Client: How does a small helical binder cover a site that mixes greasy and aromatic side chains with arginines and an acidic tail, much of it on loops? My target is a Kazal-like domain-containing protein from Elapidae.

Target sequence: PFLIEASCKNYIAISALWSPVCGTDEKTYSNKCFLCLRNHNRETDIKLIFEDEYCKNYPSKICTLEYRAHCGSDGKTYSNRCAFCNAYIKSGRKLRLRYFGQCVKFEDAED

Starting minibinder, 65 residues: DLDPVIDRSQELIKEIAKMGGIKELRKRFKEFEKEMAGVSEEDGAFVLRKFLKLLEEIFEELKAQ

Predicted complex (target, then binder):
């Protein structure tokens, strides 16, 4: 099955979903299938970000001033990794990283 | 090399989503799946390129609105 299945072991799957995931290369993929396609095509091993591992050295009282937006599952734009990870810990580890970049609204999200 | 196809497909899905076209994409993707059902699993590159063409068609139709 090459059209809907999103398995990194069966990289031929193609998906039309806008269901972004964040890779350990700090890039956003439109869905898991595209991350798997990228890995196959480039012979890389990019994984999905797990917030527990991504934020393991947080909270931190001192954050850099660098701007690299993180869109959280709460709809808020965090200015950088430090801000996002501090919020993740404060949320009781319930906040999720939705995608990199400023949060934007999508007009027809039926879900 | 499929990188350009992968990159463009992802960009178009995001743009279609921003323009409110995900329901239309989902509908046409079901038809695309039926059309591709007879294609060999070994022809994934062919299927991906056809998928990109579908995305381009939908994007252009949305822009024309």
């Amino acid at each position: 099955p090459f059209l809907i299945e999103a398995s990194c072991k069966n990289y031929i799957a193609i998906s039309a979903l806008w269901s972004p995931v964040c890779g350990t290369d700090e890039k956003t993929y439109s869905n898991k299938c595209f991350l798997c396609l990228r890995n196959h095509n480039r012979e890389t091993d990019i994984k999905l970000i797990f917030e527990d591992e991504y934020c393991k050295n947080y909270p931190s009282k001192i954050c850099t001033l660098e701007y690299r937006a993180h869109c959280g599952s709460d709809g808020k734009t965090y200015s950088n990794r430090c801000a996002f990870c501090n919020a993740y810990i404060k949320s009781g580890r319930k906040l999720r990283l939705r995608y990199f970049g400023q949060c934007v609204k999508f007009e027809d999200a039926e879900d | 090399d499929l990188d350009p196809v992968i990159d463009r497909s992802q960009e178009l899905i995001k743009e279609i989503a921003k323009m409110g076209g995900i329901k239309e994409l989902r509908k046409r993707f079901k038809e695309f799946e039926k059309e591709m059902a007879g294609v060999s699993e070994e022809d994934g590159a062919f299927v991906l390129r056809k998928f990109l063409k579908l995305l381009e068609e939908i994007f252009e139709e949305l822009k024309a609105q």

Consultant: It has to bury nonpolar surface while leaving polar groups with partners or water. All the structures and binding outcomes we discuss are computed predictions, not measurements. At the start, binder helix 1 lies across target W18 and F34 and forms salt bridges with target R38 and R42. Helices 2 and 3 cover the target loop carrying I14 and A16.

Client: What does G44I do in binder helix 3?

Consultant: It improves the modelled interface and is carried forward. Glycine only grazes target I12, and isoleucine only grazes target L37. The pose shifts, bringing binder L25 and F29 against target L17, while binder K23 loses a hydrogen bond to target D108. Isoleucine may steady the helix or reseat the binder, since its own contacts explain little.

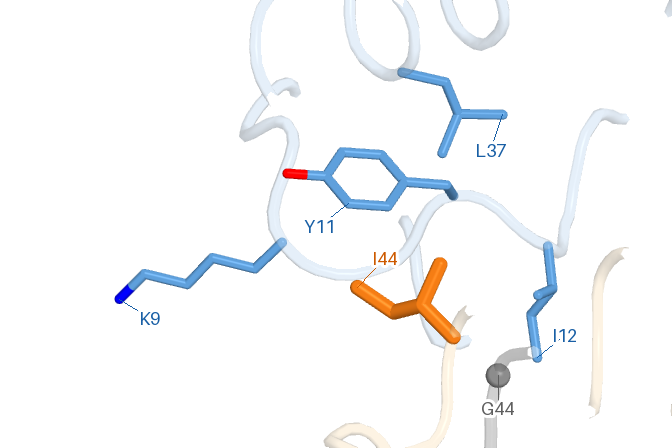
G44I with target K9, Y11, I12 and L37, showing the old side chain in gray, the new in orange and target residues in blue. These views use one predicted model apiece and draw its polar contacts as dashes; a bond that most other predictions lack is treated as absent in the text.

Client: And R26H, in helix 2?

Consultant: The modelled interface improves again, so histidine stays. Arginine skims target S15 and A16, whereas histidine has no steady partner in this model. The binder moves, with its L25 and F29 settling on target A16 and its I44 on target I12. The benefit may come indirectly from that repositioning.

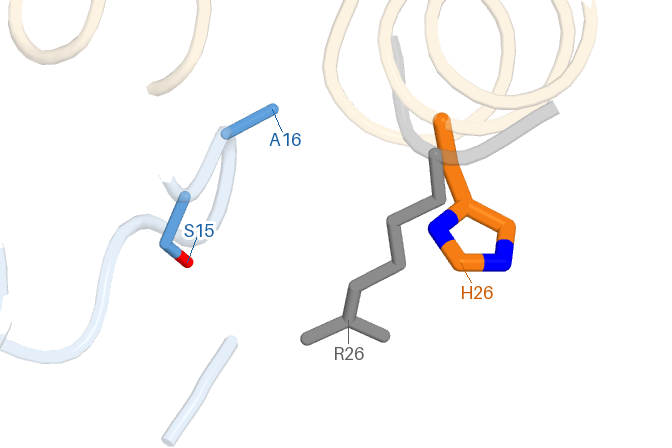
R26H beside target S15 and A16.

Client: What about I22M, near the start of that helix?

Consultant: This mutant improves the modelled interface and becomes the best design so far. Isoleucine hardly reaches target W18. Methionine rests against target L17 and D108, and its backbone hydrogen-bonds to that aspartate, as the backbones of binder A17 and G20 now do. A flexible, unbranched side chain probably lets this turn close around the target's acidic tail.

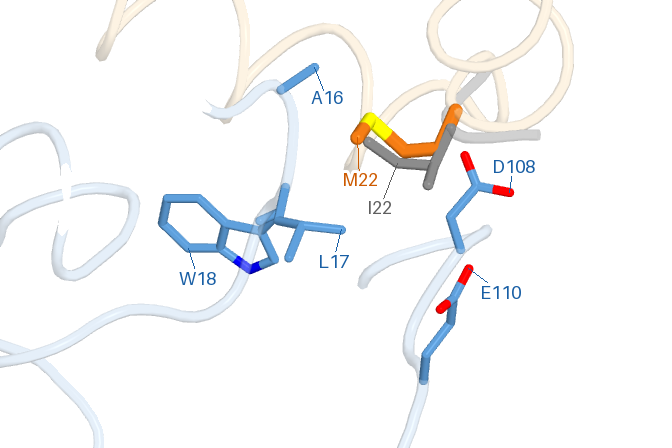
I22M among target A16, L17, W18, D108 and E110.

Client: Does F32H, farther along helix 2, make a difference?

Consultant: The modelled interface is essentially unchanged, and phenylalanine is retained. Neither ring makes a lasting contact with the target. Binder F29 and E33 let go of target L3, which suggests that those contacts count for little.

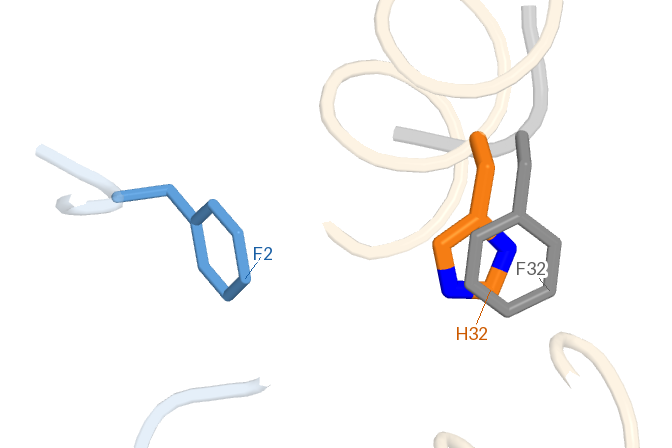
F32H with target F2.

Client: How do A17S in helix 1 and F29I in helix 2 fare together?

Consultant: The modelled interface deteriorates sharply, and both are dropped. Serine keeps alanine's backbone hydrogen bond to target D108 but loses its contacts with target W18 and F106. Phenylalanine spans target F2, L3, I14 and A16, while isoleucine reaches only target A13. A hydroxyl may suit the aromatic patch poorly, and a smaller branched residue may leave the loop uncovered, but the pair cannot tell us which matters more.

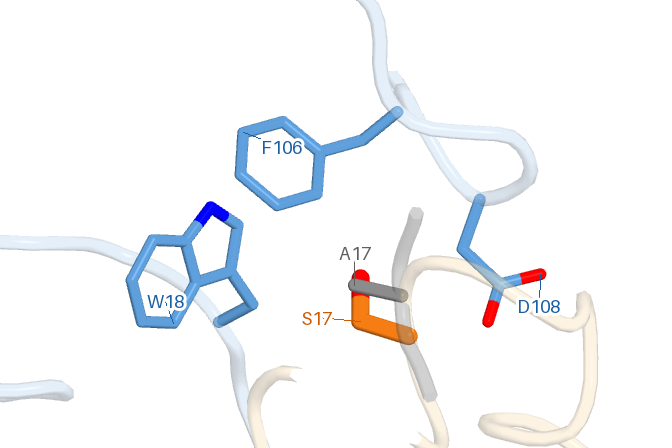
A17S with target W18, F106 and D108.

Client: What happens with M22Y?

Consultant: The modelled interface deteriorates, so methionine remains. Tyrosine still lies against target L17, but it loses both the contact and the backbone hydrogen bond with target D108. Binder A17 and G20 lose their bonds to that aspartate too. The rigid ring seems to fit this turn less well than a pliable chain.

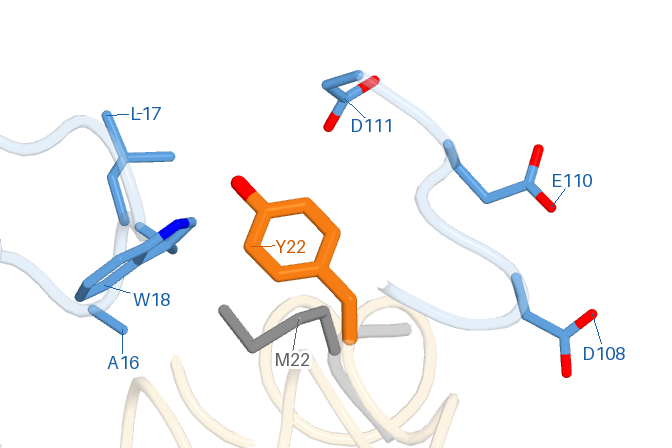
M22Y near target L17, W18 and D108.

Client: And E33N, in helix 2?

Consultant: The modelled interface holds level, and the substitution is not adopted. Glutamate leans on target F2 and L3, while the shorter, neutral asparagine has no regular partner. Contact with the target's N-terminus appears dispensable here.

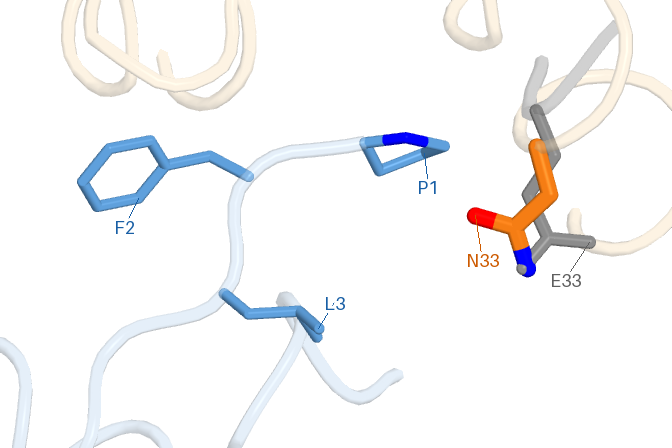
E33N with target P1, F2 and L3.

Client: What if E33R reverses the charge?

Consultant: There is no appreciable change in the modelled interface, and glutamate stays. Arginine also gives up target F2 and L3. With negative, neutral and positive residues performing alike, charge at this position seems unimportant.

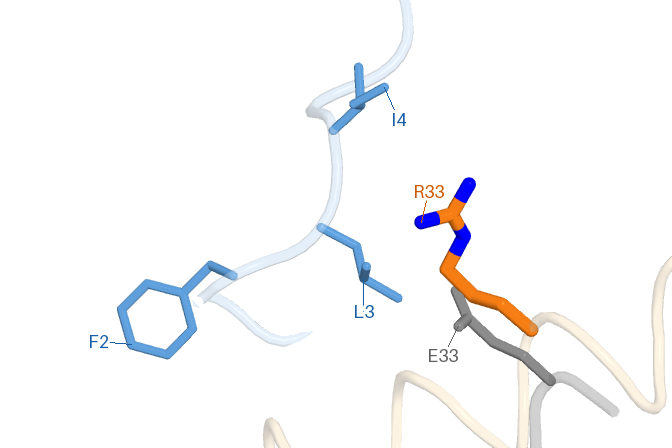
E33R with target F2, L3 and I4.

Client: What does G20M do in the loop between helices 1 and 2?

Consultant: It makes the modelled interface deteriorate severely, so glycine is kept. Glycine's backbone hydrogen-bonds to target D108, whereas methionine merely brushes target E107. Binder A17 and G21 also lose their bonds to target D108. Glycine can adopt backbone angles that strain other residues, and this turn may need them.

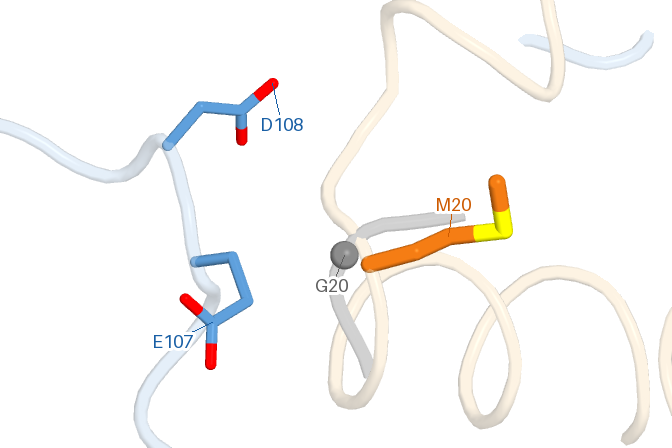
G20M beside target E107 and D108.

Client: And next door, G21P?

Consultant: The modelled interface deteriorates, and proline is set aside. Binder G21 begins helix 2 with a backbone hydrogen bond to target D108. Proline makes no steady contact, and the matching bonds from binder G20 and M22 disappear. Exposed amide NH groups at the start of a helix suit an aspartate well, so proline's lack of one is a plausible cause.

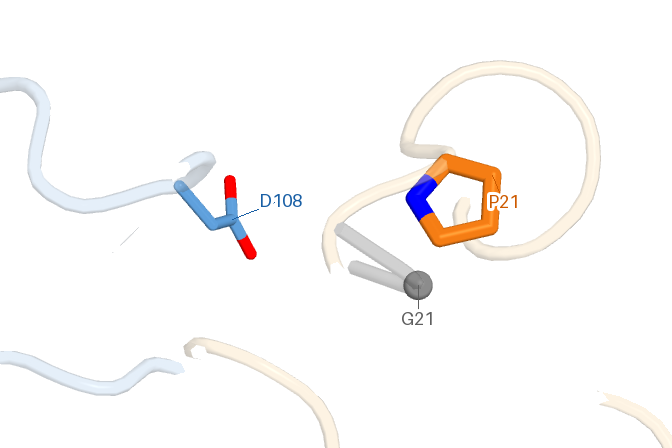
G21P with target D108.

Client: How does E33M turn out?

Consultant: The modelled interface deteriorates greatly, leaving glutamate in place. Methionine loses target F2 and L3, but so do asparagine and arginine without penalty, so that cannot explain it. Elsewhere, binder L25 and F29 leave target A16, and binder G20 loses its bond to target D108. Those changes may be the cost, though why methionine brings them about is unclear.

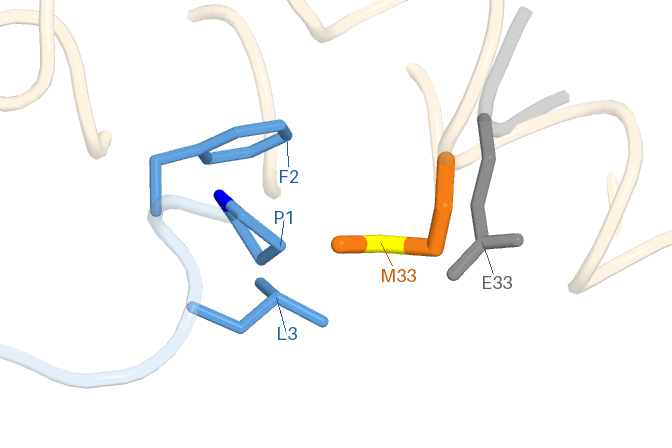
E33M near target P1, F2 and L3.

Client: What about M22I combined with K53E in helix 3?

Consultant: This mutant shows a large deterioration in the modelled interface, and neither substitution is kept. Isoleucine touches target W18 in place of L17 and D108, and binder A17, G20 and G21 all lose their bonds to that aspartate. Binder position 53 has no steady target contact with either charge. The earlier comparison favors methionine over isoleucine, but K53E could add to the loss.

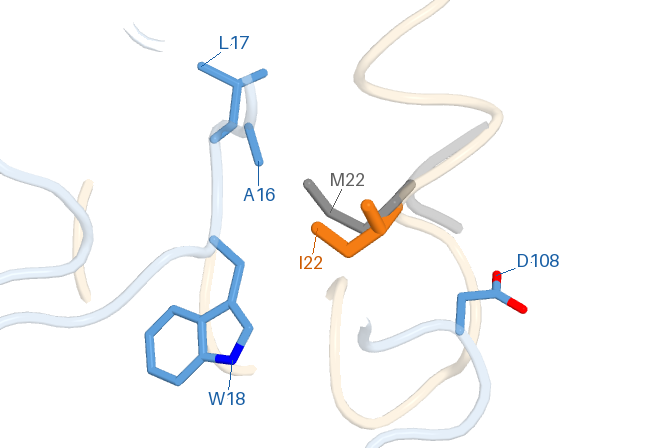
M22I among target A16, L17, W18 and D108.

Client: And D1E at the binder's N-terminus, with K18R in helix 1?

Consultant: Together they improve the modelled interface, giving a new best design so far. Aspartate has only a glancing contact with target N41, and glutamate has no settled partner. Arginine keeps lysine's contact with target F106 and adds a hydrogen bond between its backbone and that of target E107. Binder M22 also reaches target W18. This mutant alone cannot divide the credit.

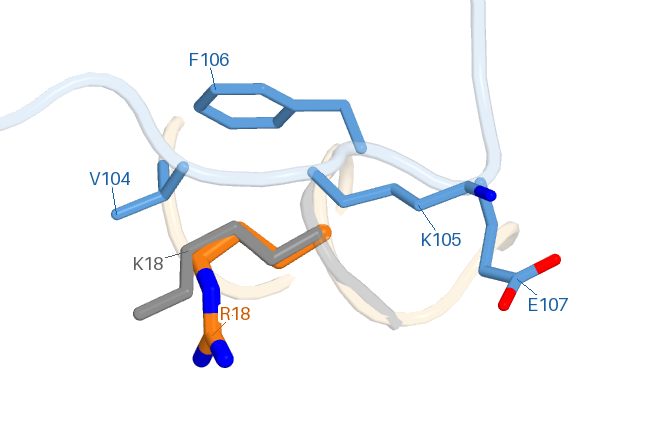
K18R alongside target V104, K105, F106 and E107.

Client: What happens with R18K, leaving binder E1 in place?

Consultant: The modelled interface deteriorates, which supports a contribution from arginine itself, and arginine stays. Lysine retains both the contact with target F106 and the backbone bond to target E107, so that bond is not the difference. Binder M22 does lose target W18. Arginine's broad, flat end may help seat this region, though its own contacts do not show how.

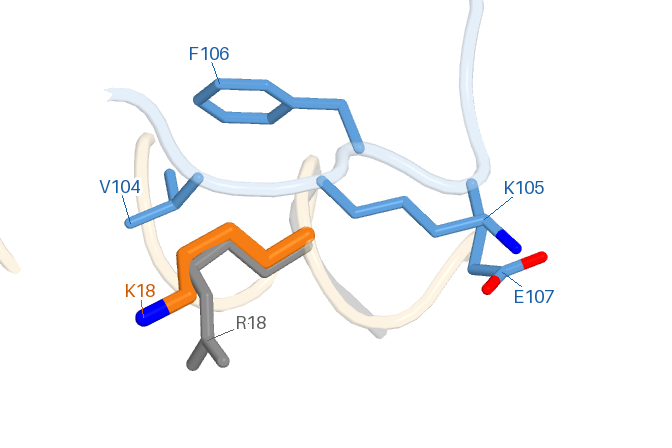
R18K alongside target V104, K105, F106 and E107.

Client: How about Q10Y and A17N, both in helix 1?

Consultant: The modelled interface deteriorates steeply, and the pair is discarded. Glutamine touches target Y29, S30 and F34 and hydrogen-bonds with that serine. Tyrosine adds target W18 and T28 but gives up F34 and the hydrogen bonds. Asparagine keeps target W18 while losing alanine's links to target F106 and D108, and binder R18, G21 and M22 lose their bonds to the tail. Extra bulk at either position could be responsible.

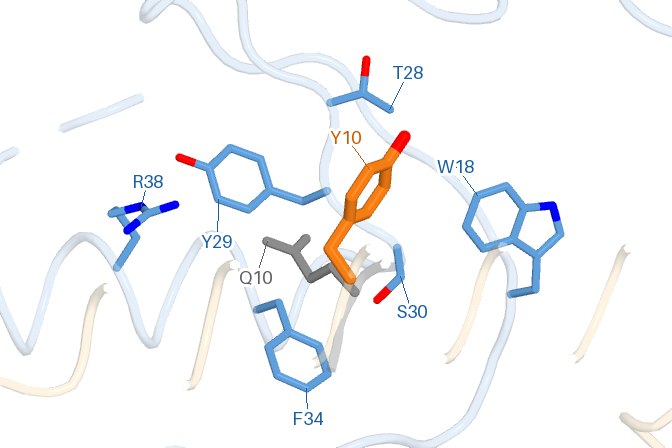
Q10Y among target W18, T28, Y29, S30, F34 and R38.

Client: What does F29R do by itself?

Consultant: It brings a major deterioration of the modelled interface, so phenylalanine remains. The ring covers target I14 and A16. Arginine keeps the alanine contact and hydrogen-bonds to the backbone of target A13, but both it and binder V47 lose target I14. Binder H26 also loses a hydrogen bond it has by now formed to the backbone of target A16. The new polar contact apparently cannot replace the nonpolar cover.

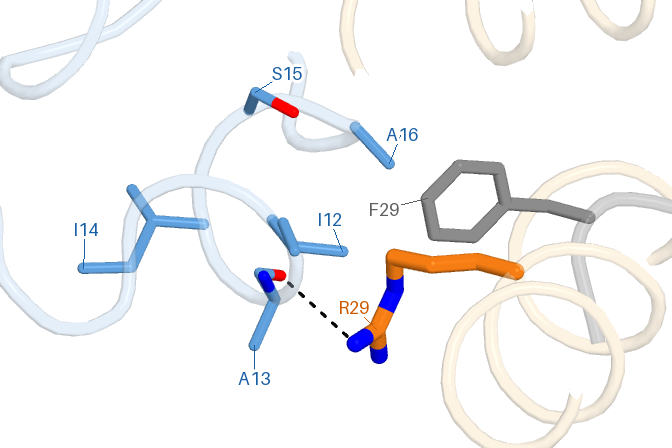
F29R with target I12, A13, I14, S15 and A16.

Client: And I13T, in helix 1?

Consultant: The modelled interface deteriorates, and isoleucine is retained. It bridges target W18 and F34, whereas threonine reaches only the tryptophan. Binder L48 and F51 pick up target F34, but binder Q10 loses its backbone bond to target S30. Threonine is probably too small and polar to fill the space between the two rings.

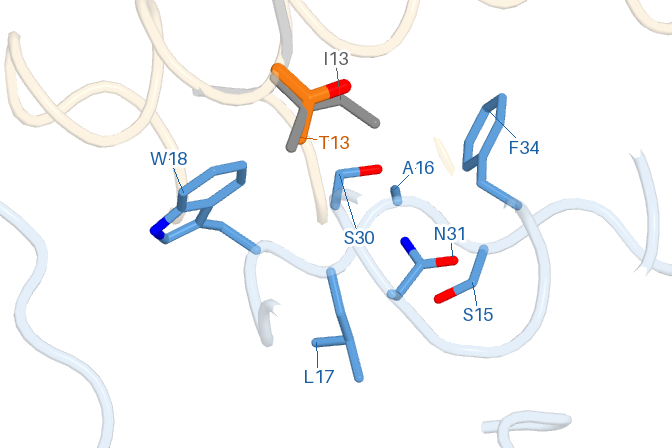
I13T near target W18, S30, N31 and F34.

Client: What comes of L48D, in helix 3?

Consultant: The modelled interface deteriorates heavily, so leucine stays. It nestles against target I14 and L37, while aspartate scarcely meets the latter. The pose shifts, and binder L25 and H26 trade interactions with target A16 for contacts with target L17. The likely problem is the cost of stripping water from a carboxylate beside nonpolar side chains.

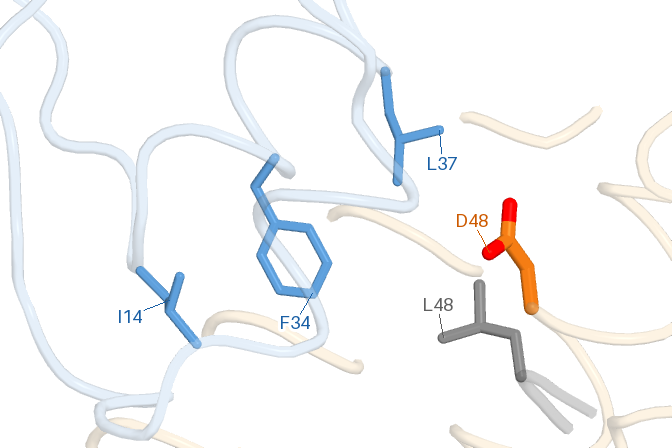
L48D with target I14, F34 and L37.

Client: Which design comes out best overall?

Consultant: The one carrying D1E, K18R, I22M, R26H and G44I. Its modelled interface is greatly improved over the start and is predicted with confidence.

Final sequence: ELDPVIDRSQELIKEIARMGGMKELHKRFKEFEKEMAGVSEEDIAFVLRKFLKLLEEIFEELKAQ

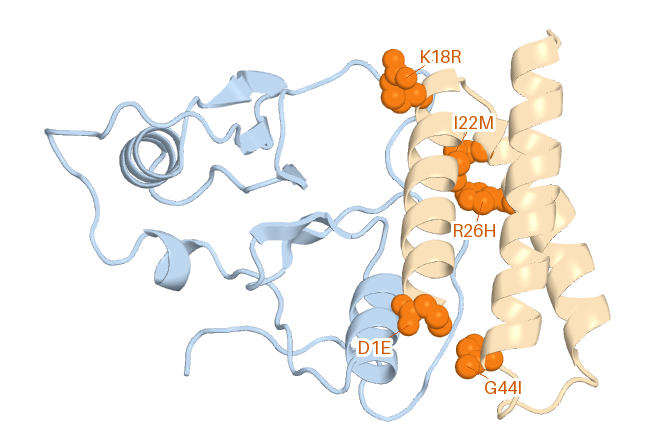
The whole final complex, with the target in pale blue, the binder in pale orange and side chains that differ from the start as orange spheres.

Client: So what does this target want from a binder?

Consultant: The predictions favor nonpolar cover for target I14 and its surroundings, supplied by binder F29, I44, V47, L48 and F51, with binder H26 hydrogen-bonding to the backbone of target A16. On helix 1, they favor isoleucine at 13 between target W18 and F34, and arginine at 18 against target F106. Binder Q10 and A17 look worth keeping, although they are changed only in double mutants. Binder D3 and D7 pair with the target's arginines, but no substitution tests them.

They also favor a turn that offers its backbone to target D108, with glycines at binder positions 20 and 21 and a flexible methionine at 22. Binder positions 32 and 33 seem more tolerant, apart from methionine at 33. The changes they argue against are charged residues at 29 or 48, a small polar residue at 13, and bulk or rigidity in that turn.